# Tuning a nanobody against ribosomal RNA large subunit methyltransferase H

On a helix of bacterial ribosomal RNA large subunit methyltransferase H sat a glutamate within reach of every binding loop (CDR) of the starting nanobody. Each round tried mutations on the running best, the leading design up to that point. All structures and outcomes here were predicted by computer, not measured at the bench.

Target sequence: MKINFVSIESSRPKWAETAFDSYKTKFNKSISVNWTGIKPISRNKNYSVSEVVKKESNLLASKVRQDNFVIALDKGGSELSTERFKVHFDNWISNSKDLSFIIGGPDGLSKALIEKSDFCWSLSNLTFPHSIVPVLALEQIYRVWSITQNHPYHK

Starting nanobody: EVQLVESGGGLVQAGGSLRLSCAASGFTFSRYNMDWYRQAPGKQRVVVASINHKGNPSYSNSVKGRFTISRDNAKNTVYLQMNSLKPEDTAVYYCAAIPHYPWPDDSNTYWGQGTQVTVSS

Predicted structure:
Amino acid sequence: MKINFVSIESSRPKWAETAFDSYKTKFNKSISVNWTGIKPISRNKNYSVSEVVKKESNLLASKVRQDNFVIALDKGGSELSTERFKVHFDNWISNSKDLSFIIGGPDGLSKALIEKSDFCWSLSNLTFPHSIVPVLALEQIYRVWSITQNHPYHK
Amino acid sequence: EVQLVESGGGLVQAGGSLRLSCAASGFTFSRYNMDWYRQAPGKQRVVVASINHKGNPSYSNSVKGRFTISRDNAKNTVYLQMNSLKPEDTAVYYCAAIPHYPWPDDSNTYWGQGTQVTVSS
């Protein structure tokens, strides 16, 4: 099973890459994790914010296979406890589809891309640096997967 | 204005089948996830099946393999095919509509009035 992260990012800090990789390597051979970055569209005077968001969302969508289950990370999405997230994650795994987590740039995701996603997930009502979001999401995925594997990671 | 109307409940023998329907009106059906909940006497209402706006189903462990949820966006209707029914499935079954995303103009959750399913020994 593949778990793909696709994000709009101008750069990837070493701390974020290191943290992401530390969780990526905790999975067994049944799960492979990838993180693909896409350069943001330049916020110059030639494009409105909505045009930039639409272009960035189209680029994100181009990196997602049509047979994947698509999770859009967005502040307006569902806020979940660990228990509720585990229920969703277990159902996603049982459908035998690869997963794609989509993370927009500073101005978020287009309405069209959110509507095309299979699920919208909010990690928190707090505002985070974009580079930590894939790390937080992957940690939460590992947490609920570890419960299924009877690992003592989650208390 | 918004209505969810369940139908197809009734009395059935163990091992039998029923097909529930939920007819929806007053909202943009294709933008909503549709759930079937059930509430047995003295118990909390729990979700048993869900189908997202794109037609992807999910099930509770208690009904997986026996129940099938489906939707027809042209008829604004969600269905629950219940096979191999057990006395433990006896409950009031509720249809619920939950928005995929809480857009400012379309963010309410809607509930039906319920339909009784009784499974005899």

Numbering ran sequentially along each chain, without an antibody scheme. The glutamate was target E115, which met binder R31 in CDR1, H53 in CDR2 and W103 in CDR3.

## Round 1: H53->R + S58->A

In CDR2, binder H53 hydrogen-bonded to the backbone of target E115 and S117, while binder S58 rested against target N91. If both mutations were made, the prediction ran, binding would improve.

R53 kept the backbone bonds and added a salt bridge to target E115, and A58 still lay against N91. Arginine's long, positive side chain plausibly suited the glutamate, though neither mutation was tested alone. Both were carried forward.

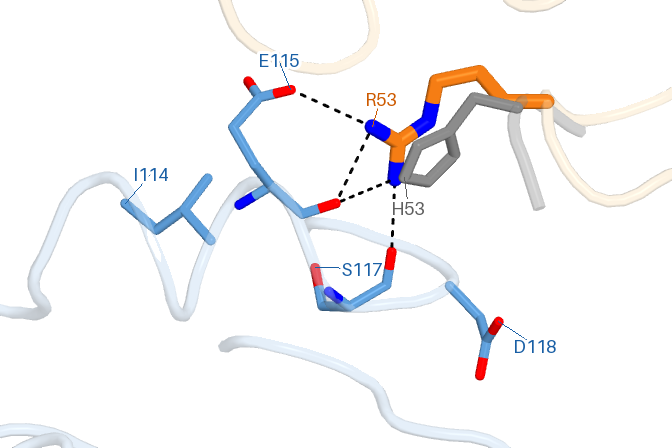
Binder H53->R, with the old side chain in gray, the new one in orange, and target I114, E115, S117 and D118 in blue. These views use one predicted model apiece and draw its polar contacts as dashes; the text follows the consensus of the predictions, so the two can differ.

## Round 2: N56->W + Y101->H + P102->D

Binder N56 in CDR2 touched target F69. In CDR3, Y101 hydrogen-bonded to target D74 and contacted G76, I114 and C120, while binder P102 leaned on target G76. Next to the running best, this variant was predicted to bind better.

W56 spread across target F69, N95 and K97, probably burying more surface with its broad ring. H101 kept the bond to target D74 but left C120. D102 made a backbone hydrogen bond with target G76, perhaps because replacing proline freed an amide hydrogen. All three were kept and shared the credit.

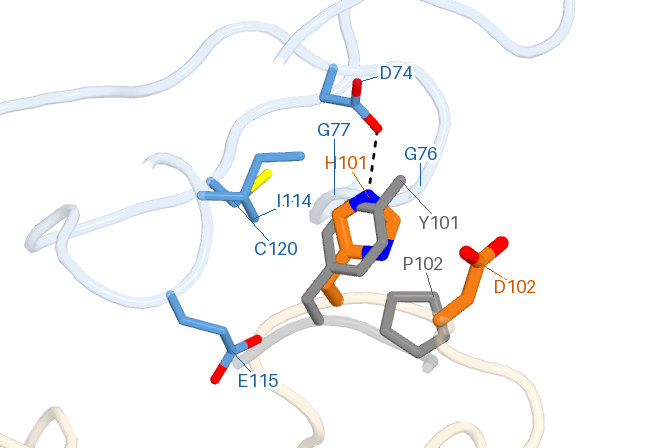
Binder Y101->H + P102->D beside target D74, G76, I114 and C120.

## Round 3: I98->F + D105->S + N108->G

None of these CDR3 residues had a lasting contact with the target. With the mutations in place, the modelled nanobody bound better, and it became the running best.

F98 only grazed target R84, and binder S105 and G108 made no stable contact, so the interface did not explain the gain.

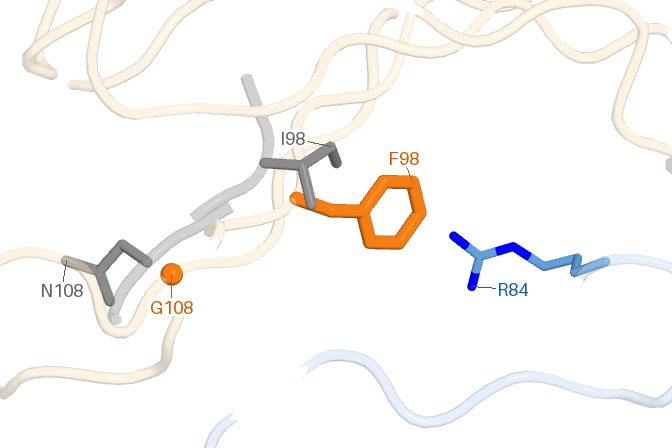
Binder I98->F + N108->G, shown with target R84.

## Round 4: A58->S + H101->Y

Binder A58 lay against target N91, and binder H101 engaged target D74, G76 and I114. Both were changed back to their starting residues. The predicted outcome was a steep decline in binding.

S58 still touched target N91 and Y101 regained target C120, but binder R53 lost its salt bridge to target E115. That indirect loss may have mattered, since the local contacts offered little explanation. The variant was dropped.

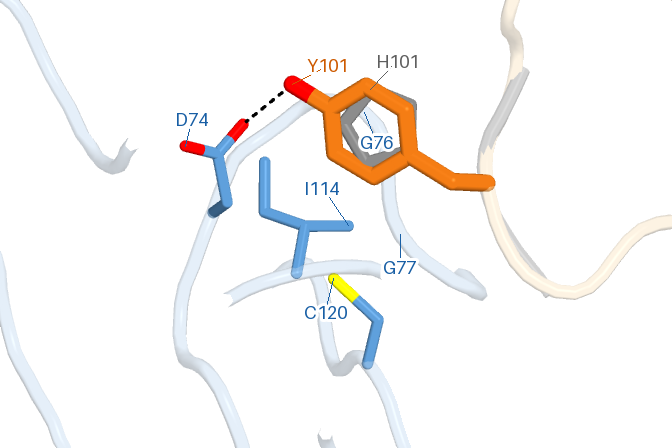
Binder H101->Y near target D74, G76, I114 and C120.

## Round 5: R31->S + W56->F

Binder R31 formed a salt bridge with target E115, and binder W56 covered target F69, N95 and K97. Weighed against the running best, the variant's computed binding was judged far worse.

S31 lost hold of the target, F56 no longer reached target K97, and binder W103 lost its hydrogen bond to target E115. Removing a positive charge and shrinking the ring could both have contributed. Neither was kept.

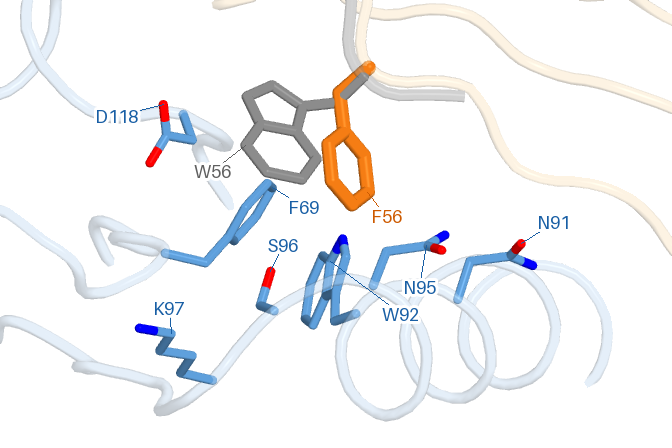
Binder W56->F among target F69, N95, K97 and their neighbours.

## Round 6: R53->N + P57->L + Y59->D

Along CDR2, binder R53 held target E115 and S117, P57 brushed target N91, and Y59 bonded to N91 through its own backbone. Predicted affinity worsened with these mutations, and the running best stood.

L57 and D59 preserved their predecessors' contacts, but N53 disengaged, and neighbouring binder K54 lost its salt bridge to target D118. Short, neutral asparagine probably could not supply arginine's reach or charge.

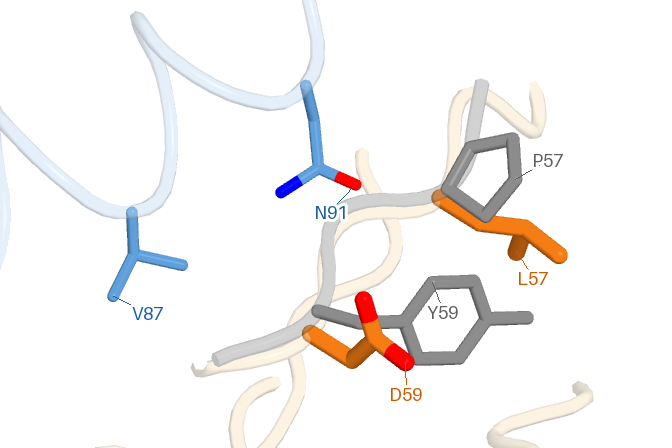
Binder P57->L + Y59->D beside target V87 and N91.

## Round 7: F98->Y + H101->W + W103->F

Binder F98 skimmed target R84, H101 bonded to target D74, and W103 lay on target K111 and I114 while bonding to E115. If these rings were exchanged, binding was expected to suffer badly.

Y98 met target S78, and W101 kept its bond while extending to target K111. F103 shifted to target K75 and G76, and binder R31 lost its salt bridge. The larger ring at 101 may have crowded its neighbour, and phenylalanine lacked tryptophan's hydrogen-bond donor. The set was discarded.

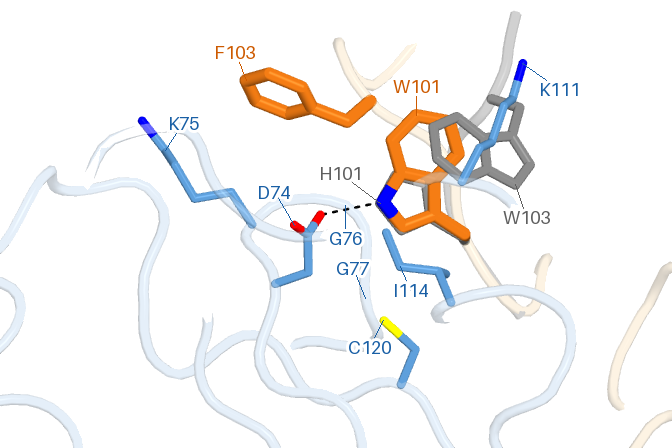
Binder H101->W + W103->F with target D74, K75, G76, K111 and I114.

## Round 8: N52->H + P99->L

Binder N52 in CDR2 hydrogen-bonded to the backbone of target D118, and P99 in CDR3 lightly touched target S78. Beside the running best, the variant was predicted to bind far worse and was set aside.

It could not be placed reliably on the target, so its contacts were unknown. Histidine may have fitted poorly against the target backbone, or losing proline may have loosened CDR3.

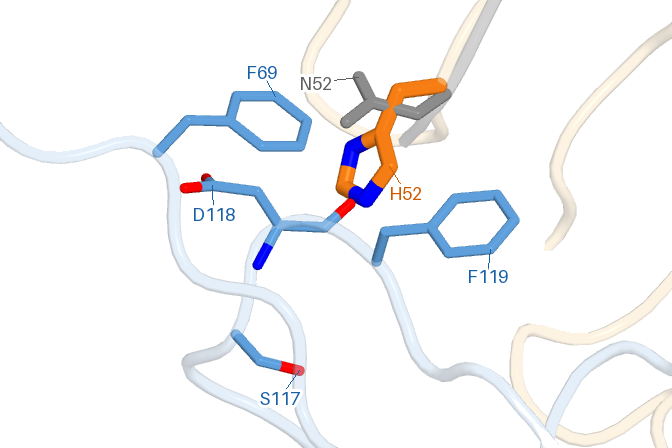
Binder N52->H, overlaid on the earlier design's pose, near target F69, S117, D118 and F119.

## Round 9: D35->E + F98->E + W103->R

Binder D35 in CDR1 formed a salt bridge with target R84, which binder F98 just reached. Binder W103 engaged target K111, I114 and E115. With these mutations in place, modelled binding was much weaker.

E35 and E98 both paired with target R84, while R103 turned to target G77 and E79, and binder R31 lost target E115. The new salt bridges apparently did not repay giving up the helix contacts. Nothing was carried forward.

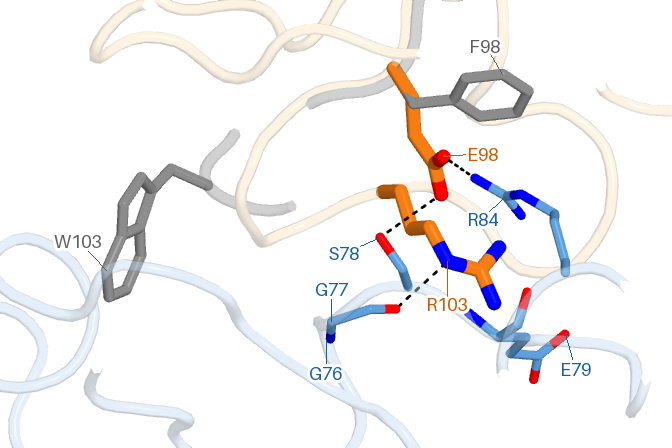
Binder F98->E + W103->R with target G77, S78, E79 and R84, the old binder overlaid on the new pose.

## Round 10: N52->M + K54->I + W56->Y

Binder N52 bonded to the backbone of target D118, and binder K54 paired with that aspartate's charge and bonded to target K116's backbone. Binder W56 spanned target F69, N95 and K97. Changing all three brought a predicted decline.

M52 settled against target F69 and F119, I54 scarcely reached target D118, and Y56 bonded to target N95 but lost K97. Trading polar partners for greasy ones probably served D118 poorly. The running best stayed.

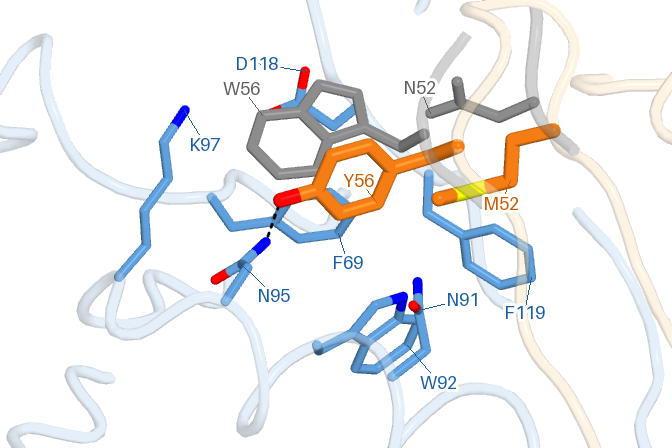
Binder N52->M + W56->Y near target F69, N95, K97, D118 and F119.

## Round 11: N52->D + R53->K + H100->L

Binder N52 held target D118, and R53 held target E115 and S117. In CDR3, H100 hydrogen-bonded to target S117 and the I114 backbone while nestling against I114, F119 and C120. Compared with the running best, predicted binding was judged far worse.

No dependable complex emerged, and the variant was dropped. Leucine could not reproduce histidine's side-chain hydrogen bonds, and binder D52 may have repelled target D118.

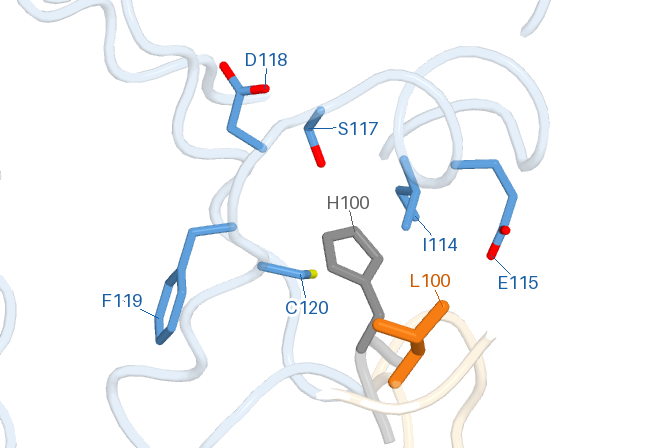
Binder H100->L, overlaid on the earlier design's pose, with target I114, S117, F119 and C120.

## Round 12: R53->H + H100->W + H101->Y

Binder R53 paired with target E115, H100 sat among target I114, S117, F119 and C120, and H101 bonded to target D74. Computed affinity fell sharply with these mutations, so none was kept.

The binding geometry was too uncertain to read. Two enlarged, adjacent rings may have overfilled the space, and losing arginine's charge could have added to the cost.

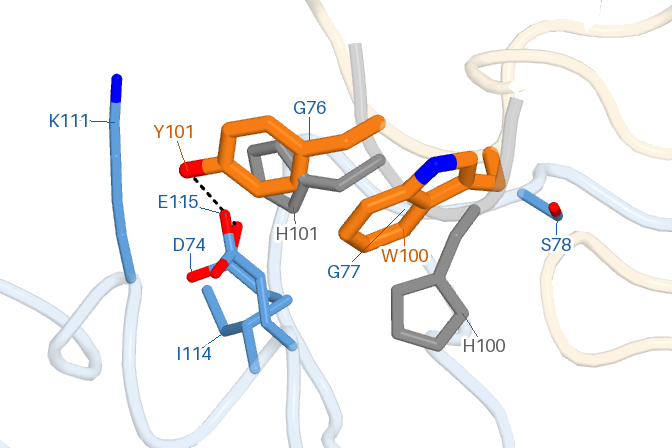
Binder H100->W + H101->Y with target D74, G76, K111, I114 and E115.

## Round 13: W56->N + H101->Y

Binder W56 lay across target F69, N95 and K97, and H101 met target D74, G76 and I114. If both reverted to their starting residues, binding was expected to weaken.

N56 only brushed target F69, while Y101 added target C120. Lost tryptophan packing was a likely cost, although tyrosine at 101 had also accompanied the decline in round 4. The running best was unchanged.

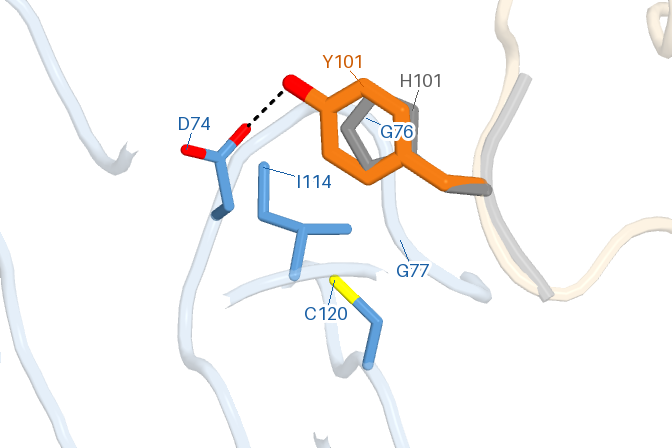
Binder H101->Y beside target D74, G76, I114 and C120.

## Round 14: P57->L + P99->L + H100->Q

Binder P57 and P99 made glancing contact with target N91 and S78, respectively, and H100 bonded to target I114 and S117. Next to the running best, this variant was predicted to bind far worse and was rejected.

Without a trustworthy arrangement, contacts could not explain the result. Glutamine may have lacked the packing of histidine's flat ring, or the loops may have needed their prolines.

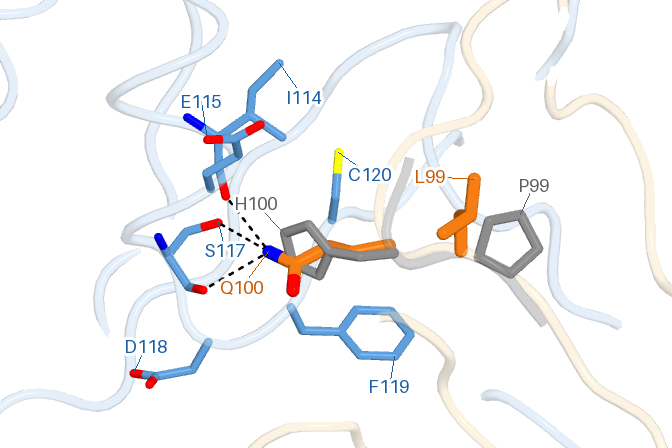
Binder P99->L + H100->Q with target I114, S117, F119 and C120.

## Round 15: F98->Y + H100->F + D102->I

Binder F98 grazed target R84, H100 bonded to target I114 and S117, and D102 shared a backbone hydrogen bond with target G76. With these mutations in place, expected binding was far poorer.

The complex was again uncertain. Phenylalanine offered a ring without histidine's polar nitrogens, a possible cause that could not be separated from the other mutations. The set was not adopted.

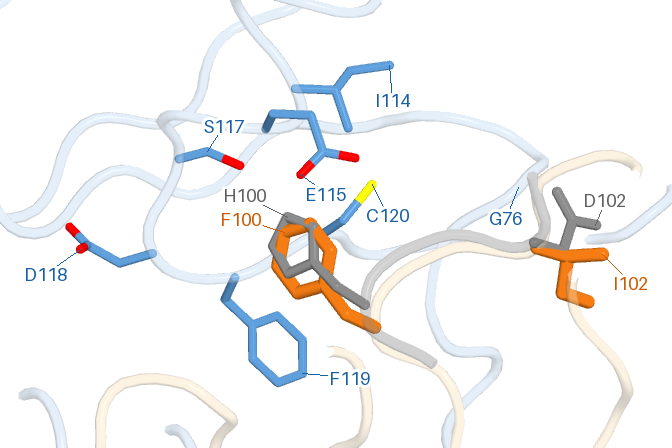
Binder H100->F + D102->I with target G76, I114, S117, F119 and C120.

## What the predictions favored

The overall best design came from round 3 and was predicted to bind far better than the start, with a confidently modelled interface. It carried H53->R + N56->W + S58->A + I98->F + Y101->H + P102->D + D105->S + N108->G.

Final nanobody: EVQLVESGGGLVQAGGSLRLSCAASGFTFSRYNMDWYRQAPGKQRVVVASINRKGWPAYSNSVKGRFTISRDNAKNTVYLQMNSLKPEDTAVYYCAAFPHHDWPSDSGTYWGQGTQVTVSS

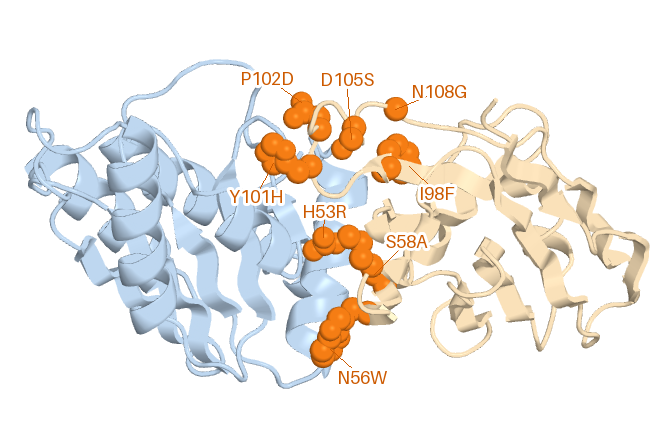
The final complex, with the target pale blue, the binder pale orange and side chains differing from the start as orange spheres.

Because mutations came in groups, preferences at single positions remained inferences. The predictions favored positive side chains at binder 31, 53 and 54, facing target E115 and D118, and a small, neutral hydrogen-bonding residue at binder 52. They favored tryptophan at binder 56, over target F69, N95 and K97, and at binder 103, against target K111, I114 and E115.

Compact, polar histidine rings suited binder 100 and 101, bonding to target S117 and D74, respectively. Binder D35 and Y37 held target R84, while the backbones of binder Y59 and D102 secured target N91 and G76.

The predictions disfavored stripping charge from the partners of target E115 and D118, replacing either tryptophan, or enlarging binder H101. Every variant that replaced binder P99 or H100 lost a reliable predicted fit, making those the residues to disturb least.